# Nanobody substitutions against a chloroplastic 30S ribosomal protein 3

The target was 30S ribosomal protein 3, chloroplastic, from Cyanidiaceae, possibly represented by a single domain.

Target sequence: MKLKLKTVSSAHLLAIAVDQMLTATVFMPVTCYYFWPRTDAWNLLKTELESKVWIPISQRKQLLDEATHVINHWQNHAFLLVITGFLCYSS

Starting nanobody (VHH) binder, numbered sequentially along the chain: QVQLVESGGGSVQAGGSLRLSCVASGDTFRLNNFGWFRQAPGKEREGVAALIKSGGSTYYADSVKGRFTVSLDNAKNTVYLQMNSLKPEDTALYYCAARPRFSPGYSGPINDYYWGQGTQVTVSA

Co-folded model of the target and the binder:
Amino acid sequence: MKLKLKTVSSAHLLAIAVDQMLTATVFMPVTCYYFWPRTDAWNLLKTELESKVWIPISQRKQLLDEATHVINHWQNHAFLLVITGFLCYSS
Amino acid sequence: QVQLVESGGGSVQAGGSLRLSCVASGDTFRLNNFGWFRQAPGKEREGVAALIKSGGSTYYADSVKGRFTVSLDNAKNTVYLQMNSLKPEDTALYYCAARPRFSPGYSGPINDYYWGQGTQVTVSA
Repeated sequence: MKLKLKTVSSAHLLAIAVDQMLTATVFMPVTCYYFWPRTDAWNLLKTELESKVWIPISQRKQLLDEATHVINHWQNHAFLLVITGFLCYSS
Repeated sequence: QVQLVESGGGSVQAGGSLRLSCVASGDTFRLNNFGWFRQAPGKEREGVAALIKSGGSTYYADSVKGRFTVSLDNAKNTVYLQMNSLKPEDTALYYCAARPRFSPGYSGPINDYYWGQGTQVTVSA
């Protein structure tokens, strides 16, 4: 069983979901998409993955670690776009 | 909560130098994105320099590249902006901004910035 993060990003929005890879080209959705910068997105993704008891604990931890890296990378890139004037800042 | 306080502004002649300081206090351990912004009278606020604490990357607006340097003293929770070869067009109110890094234990907003009150820089011809 091979699980994979699916990500879609833009300057203002990051979306993360988990798919199951059935073949190299066929994927089945495991979770909904969750959206940042919503403050509840992380806990909702984590809770949905935990509710799926058929997911091995080691694979769930790996997916959540990967998601943390994706969020951090997106956060830094979005900040750069604000500094260079490509995005409006929020406060 | 985080508080940012800028200092080091003042009046100088063109060609002079100033160093701005931004002291962060409060829950500073999560701060990872630091930026300097400026706003001249009648103009929109613009980004000047940025520092990403993780990895140490820095970025500069084209108008200040080669003249300004941003740095972080992590022990003092202080971000500096060294401004050399100052020009009259650098005259503005300079603001420090900072944003926390996401981590699994963090429940706060990840795209909101903390802002300082600003420090005035005036460069005369």

All structures and outcomes here were computed, and none was measured.

## CDR3 and its target partners

Once the binder's Arg101 was changed to Lys and Pro104 to Leu, the mutant was predicted to grip the target far more loosely than the starting design, which served as the current lead. Both positions lie in CDR3. Arg101 had hydrogen-bonded to and packed against target Asn72, while Pro104 had rested on target Trp42. The mutant could not be placed reliably on the target, so its contacts were unknown. Lysine offers fewer hydrogen-bond donors than arginine, and leucine lacks the ring with which proline restrains a loop. Either change might have been responsible.

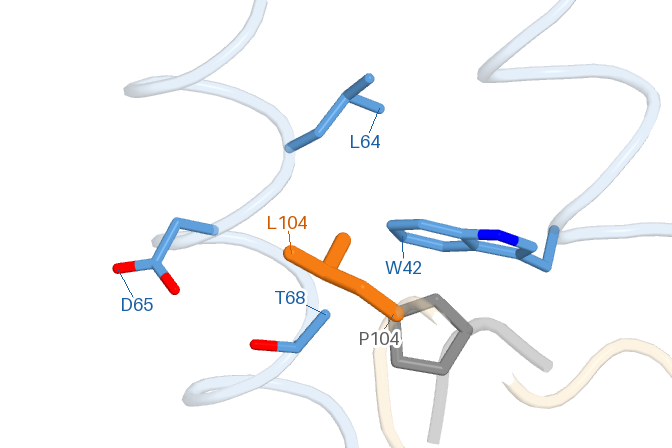
Pro104 to Leu near target Trp42, Leu64, Asp65 and Thr68, with the old side chain in gray, the new one in orange and target residues in blue. The close-ups each come from a single predicted structure, whose polar contacts are dashed; only those that persist from model to model count as bonds in the text.

For Tyr113 to Arg, later in CDR3, predicted binding got worse. The tyrosine had packed on target Phe79, whereas the arginine lay against target Tyr89. Binder Arg45 lost its own contact with that Tyr89, and the backbone of binder Pro100 lost its hydrogen bond to target Gln75. A charged side chain seemed a poor replacement for a ring beside this largely nonpolar surface.

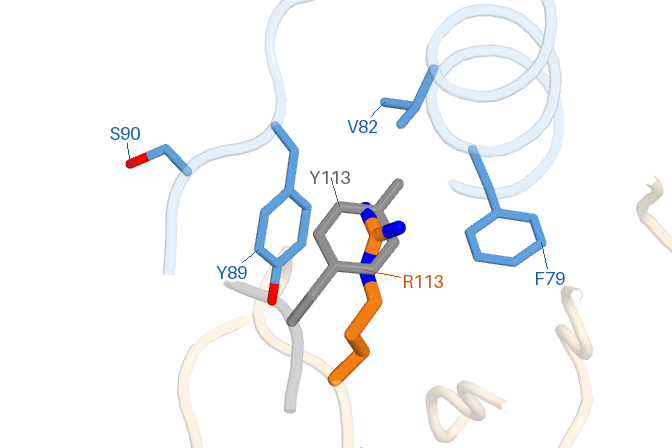
Tyr113 to Arg, with target Phe79, Val82, Tyr89 and Ser90.

The mutant combining Pro104 to Arg with Ser107 to Tyr, both in CDR3, was expected to bind less strongly than the lead. Arg104 kept the contact with target Trp42, added packing on target Leu64 and formed a salt bridge with target Asp65. Ser107 had only grazed target Thr39, and Tyr107 found no stable partner. The added contacts therefore did not account for the result. Lost loop rigidity or the bulk of the tyrosine may have outweighed them.

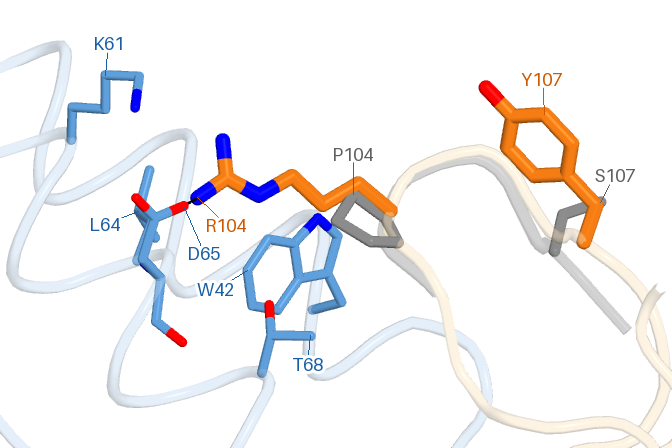
Pro104 to Arg and Ser107 to Tyr, with target Trp42, Lys61, Leu64, Asp65 and Thr68.

Pro104 to Gly was evaluated together with Asn111 to Pro, and the predicted verdict was a large loss. In the lead, Pro104 met target Trp42, while CDR3 residue Asn111 packed on target Pro37 and hydrogen-bonded through its backbone to target Ser90. No dependable binding arrangement emerged for the mutant. Glycine loosens a backbone, whereas proline restricts it and removes its amide hydrogen, so either substitution could have reshaped the loop.

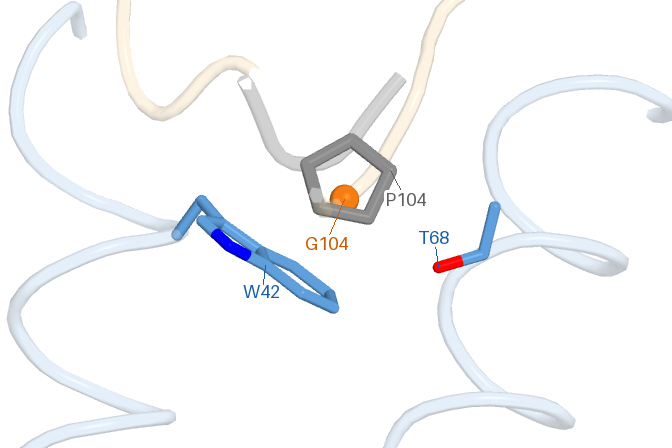
Pro104 to Gly, with target Trp42 and Thr68.

With Phe102 to Ile in place, predicted binding fell sharply. This CDR3 phenylalanine had packed against target Trp42, Thr68 and Ile71, all helical residues, while its backbone hydrogen-bonded to target Asn72 and Gln75. The mutant's position on the target was uncertain. Since this was the only substitution, hydrophobicity alone was evidently insufficient here. The shorter, branched isoleucine probably could not fill the space of the flat ring while keeping the backbone aligned.

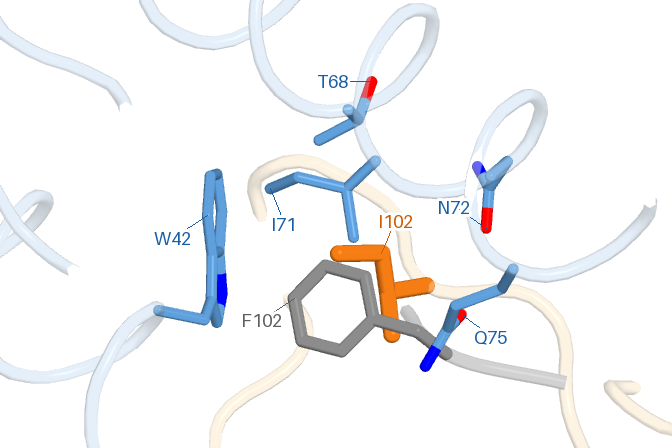
Phe102 to Ile, with target Trp42, Thr68, Ile71, Asn72 and Gln75.

## The Phe79 and Gln75 region of the target

After Tyr113 was changed to Gln, the modelled grip was looser than that of the current lead. The glutamine made only marginal contact with target Phe79, on which the tyrosine had packed. Binder framework residues Arg45 and Trp115 both lost contact with target Tyr89, and binder Arg99 lost its hydrogen bond to the backbone of target Gln75. New packing between binder Pro104 and target Thr68 did not compensate. Together with the arginine mutant, this suggested that position 113 needed a nonpolar surface.

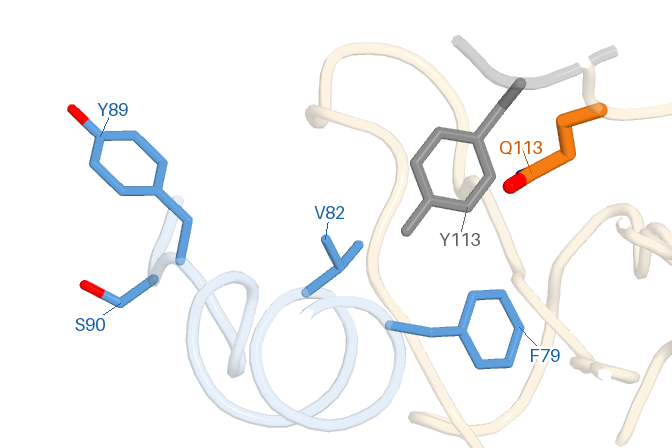
Tyr113 to Gln, with target Phe79, Val82, Tyr89 and Ser90.

In the case of Phe34 to Glu, in CDR1, computed binding worsened. Both side chains only brushed target Phe79, so direct contacts did not explain the difference. This position usually points into the core of a nanobody, where a charge could have unsettled the support for the binding loops.

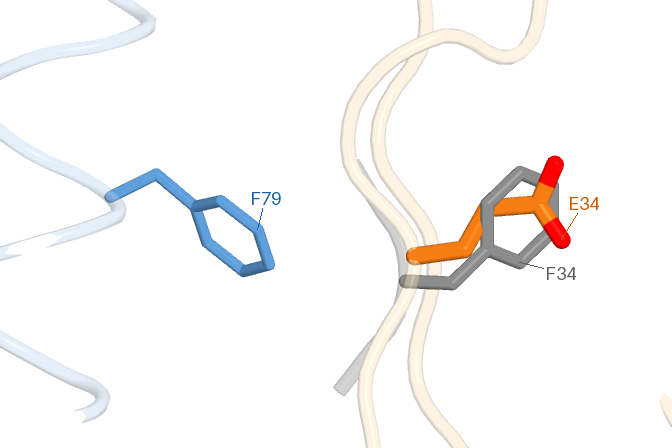
Phe34 to Glu, with target Phe79.

The mutant carrying Pro104 to Trp and Tyr113 to Asn was predicted to bind much less strongly. The original residues had packed on target Trp42 and Phe79, respectively, and the mutant yielded no trustworthy complex. A bulky tryptophan might have crowded the first site, and a small polar asparagine might have left the second uncovered. Their effects could not be separated.

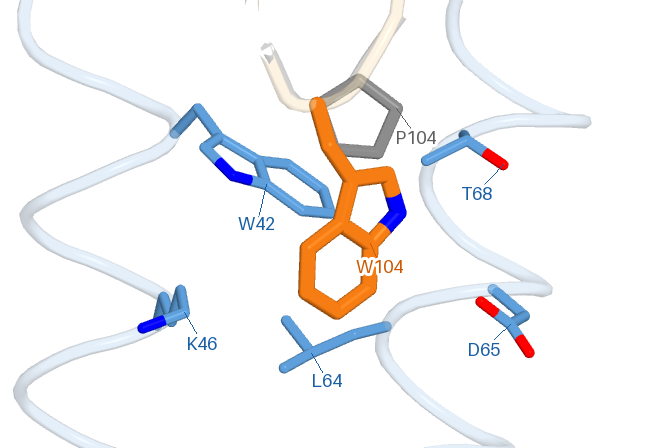
Pro104 to Trp, with target Trp42, Lys46, Leu64, Asp65 and Thr68.

Pro100 to Leu was assessed alongside Pro104 to Asn, with a loss as the computed verdict. Leu100 retained the backbone hydrogen bond to target Gln75, and Asn104 still packed on target Trp42. These preserved contacts offered no explanation, although removing both prolines could have made CDR3 more costly to hold in its bound shape.

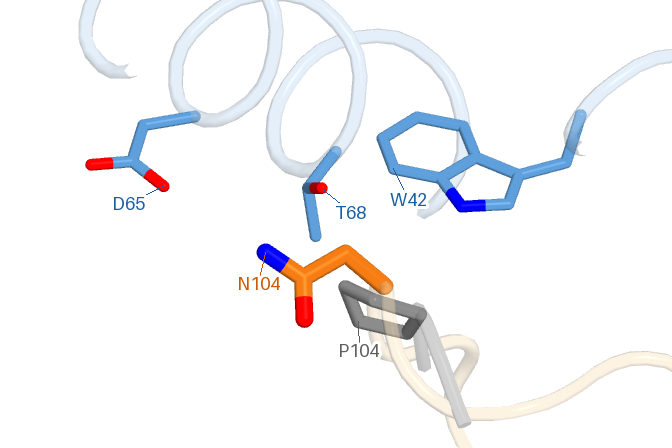
Pro104 to Asn, with target Trp42, Asp65 and Thr68.

With Pro100 to Gln as the sole substitution, predicted binding rose, and this mutant became the current lead. Glutamine made the same backbone hydrogen bond to target Gln75 as proline had, and its side chain added no target contact. The contacts thus left the gain unexplained. A less restricted backbone or a polar side chain facing solvent may have suited this point in the loop.

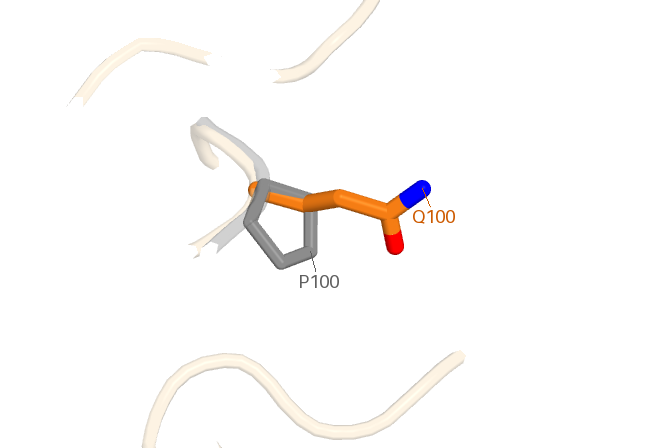
Pro100 to Gln, with no target residue near enough to be drawn.

Once Gly35 in CDR1 and Ala50 in CDR2 were each changed to Arg, the binder was expected to hold the target far more loosely than the Gln100 lead. Gly35 had lain at the edge of contact with target Phe79 and Ile83, and Ala50 had packed on both. The mutant could not be positioned with confidence. The small residues probably left room for this hydrophobic face of the target helix, room that long, charged side chains would have filled. Neither arginine was examined alone.

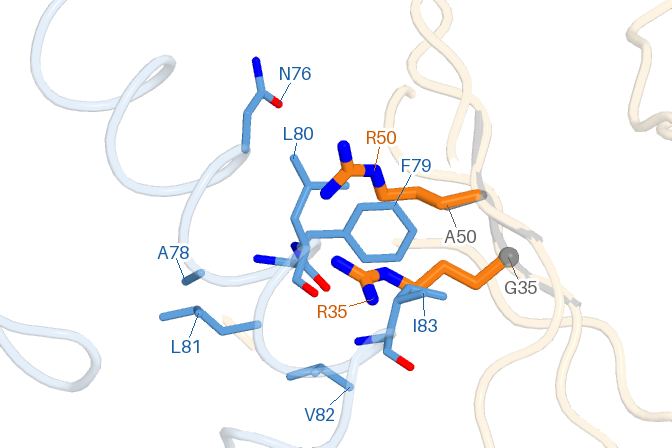
Gly35 to Arg and Ala50 to Arg laid onto the earlier design's pose, with target residues including Asn76, Phe79, Leu80, Val82 and Ile83.

When Asn111 to Leu was paired with Tyr113 to Ile, predicted binding got better, and both substitutions were carried into the new lead. Leu111 kept the packing on target Pro37 and reached target Trp74, although the backbone hydrogen bond to target Ser90 was absent from this model. Ile113 retained target Phe79 and added target Val82 and Tyr89.

Elsewhere, binder Ile110 gained contact with target Trp74, binder Arg99 shifted its packing from target Gln75 to Phe79, and binder Ile52 lost contact with target Leu80. The aliphatic pair plausibly covered the nonpolar surface more fully, though neither could be credited individually. The result also indicated that position 113 did not need an aromatic ring.

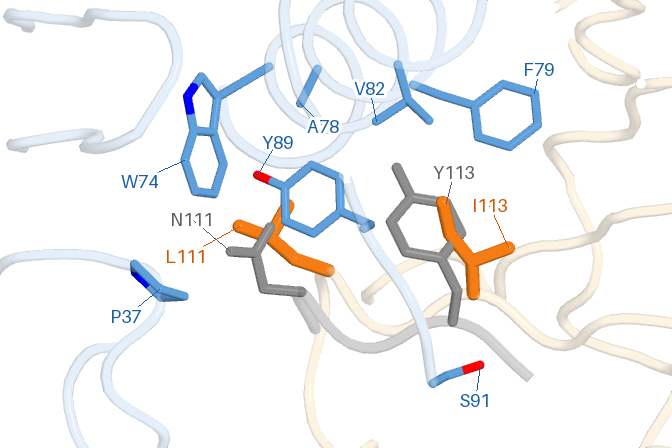
Asn111 to Leu and Tyr113 to Ile, with target residues including Pro37, Trp74, Phe79, Val82 and Tyr89.

## Loop contacts along the target's helices

The mutant with Gly55 to Glu in CDR2 and Ser103 to Tyr in CDR3 was predicted to bind about as strongly as the current lead, which was retained. Gly55 had made no persistent contact, whereas Glu55 hydrogen-bonded to and packed on target Asn76. Ser103 had skimmed target Thr68, and Tyr103 had no lasting partner. Binder Ile52 regained target Leu80, while binder Arg101 lost its packing on target Asn72. These small changes may have offset one another.

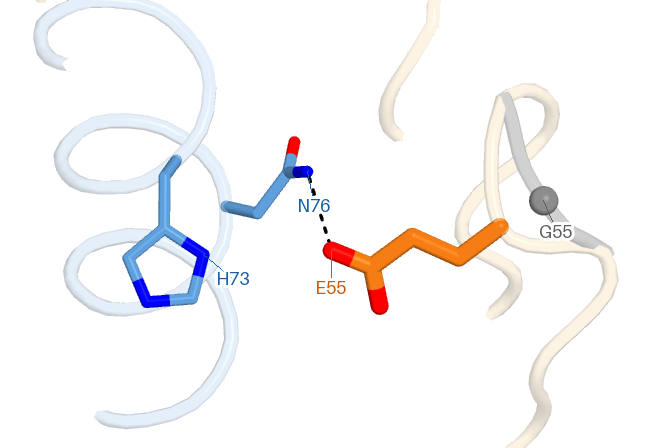
Gly55 to Glu, with target His73 and Asn76.

Gly55 to Glu was then evaluated alone, and the predicted verdict was neutral, so it was not kept. The glutamate again supplied a hydrogen bond to target Asn76 that glycine had lacked. Such a bond may only have repaid the cost of removing water from a charged group. Comparison with the preceding mutant suggested that Tyr103 had made little difference there.

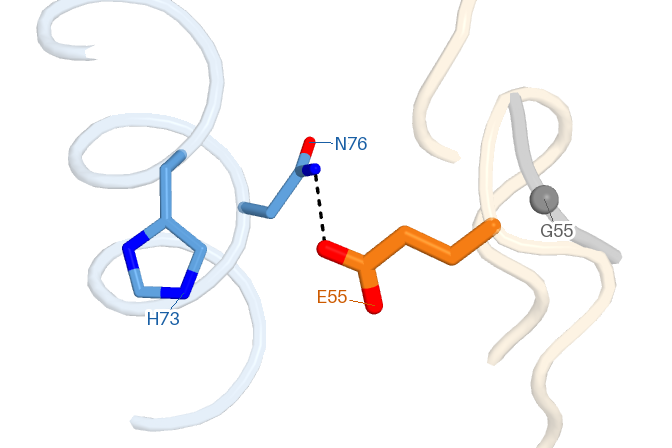
Gly55 to Glu as a single substitution, with target His73 and Asn76.

With Pro104 to Ser in place, computed binding fell. Serine still touched target Trp42, but binder Arg101 no longer packed on target Asn72. This mutant isolated position 104, which had previously been changed only in combination. Every mutant lacking this proline had fared worse than its lead, consistent with the ring both shaping the loop and fitting against the tryptophan.

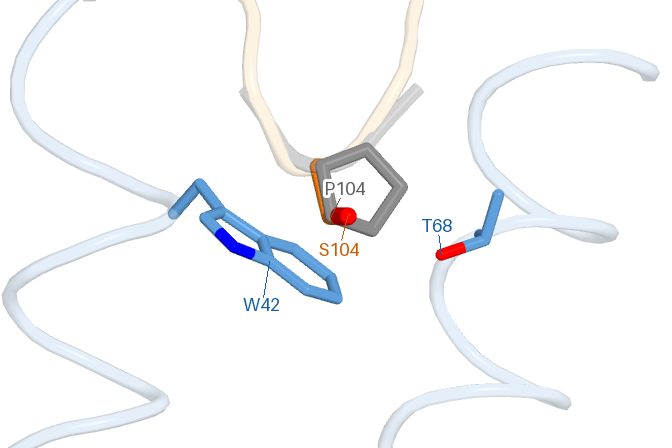
Pro104 to Ser, with target Trp42 and Thr68.

After Arg30 to Tyr in CDR1 and Ser103 to Tyr in CDR3 were introduced, the binder was predicted to grip more tightly, and it became the current lead. Position 30 had no consistent target contact before or after, and Tyr103 gave up the serine's slight contact with target Thr68. Direct contacts therefore did not explain the gain. The earlier neutral result with Tyr103 pointed toward position 30, but Tyr30 was never examined alone, and the pair may have acted together.

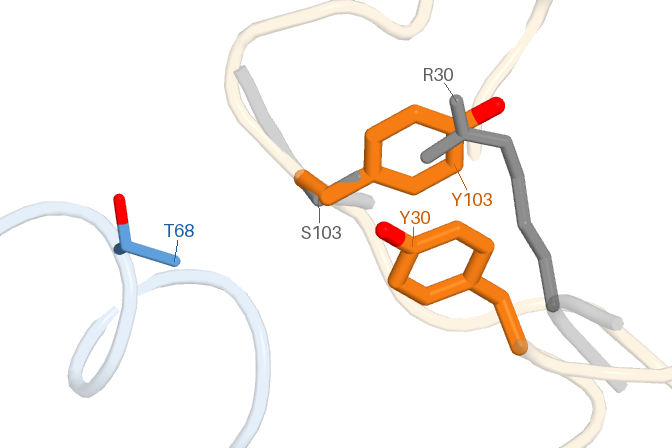
Arg30 to Tyr and Ser103 to Tyr, with target Thr68.

As for Arg99 to Glu, in CDR3, predicted binding got worse, and the substitution was not retained. The arginine had hydrogen-bonded to the backbone of target Gln75 and packed on target Phe79. Glutamate packed on both and also hydrogen-bonded to that glutamine, but a carboxylate cannot donate a hydrogen to a backbone carbonyl as arginine can.

Binder Leu111 gained contacts with target Gln75 and Tyr89. However, binder Ala50 lost target Phe79, and binder Ile110 lost both its packing on target Trp74 and its backbone hydrogen bond to target Gln75. The shorter, oppositely charged side chain appeared to have disturbed the surrounding network.

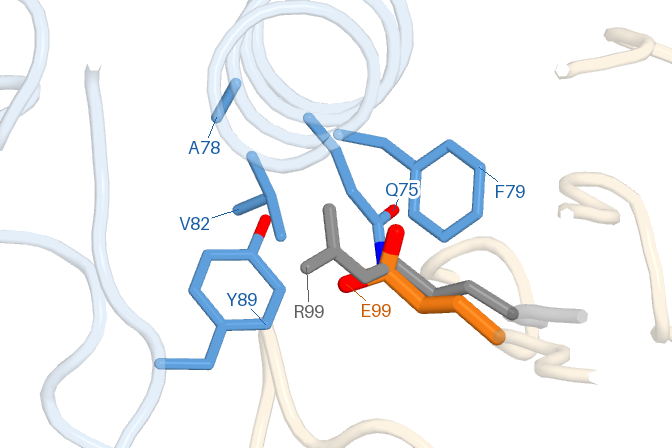
Arg99 to Glu, with target Gln75, Ala78, Phe79, Val82 and Tyr89.

## The resulting complex

The best design carried Arg30 to Tyr, Pro100 to Gln, Ser103 to Tyr, Asn111 to Leu and Tyr113 to Ile. It was predicted to bind far better than the starting nanobody, and its interface was modelled with confidence. In this model, the backbone of binder Leu111 did hydrogen-bond to target Ser90.

Final sequence: QVQLVESGGGSVQAGGSLRLSCVASGDTFYLNNFGWFRQAPGKEREGVAALIKSGGSTYYADSVKGRFTVSLDNAKNTVYLQMNSLKPEDTALYYCAARQRFYPGYSGPILDIYWGQGTQVTVSA

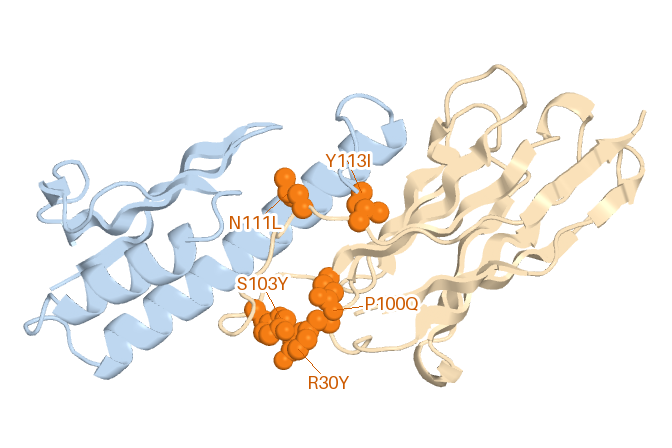
The whole final complex, with the target in pale blue, the binder in pale orange and the side chains that differ from the start as orange spheres.

## What the predictions favored for this target

The predictions favored a CDR3 anchored by aromatic Phe102 against target Trp42, Thr68 and Ile71, with Pro104 beside it. They also favored Arg99 at target Gln75 and Phe79. Backbone hydrogen bonds from binder positions 100, 102 and 110 converged on target Gln75, so loop shape appeared to matter alongside side-chain chemistry.

Aliphatic residues suited the adjoining surface, with binder Ile110 and Leu111 at target Pro37 and Trp74, and Ile113 at target Phe79 and Val82. Small residues at binder positions 35 and 50 appeared to leave room for the target helix. Binder Asn32 and Asn33 at target Asn76, Phe37 at target Val82 and Ile83, and Arg45 and Trp115 at target Tyr89 also formed part of the interface but were never varied. Gln100 and the Tyr30 and Tyr103 pair were favored without new side-chain contacts.

The predictions argued against replacing binder Pro104, shrinking Phe102, and placing glutamate at 34 or 99, polar or charged residues at 113, or arginines at both 35 and 50. An added hydrogen bond or salt bridge was not enough to secure a predicted gain.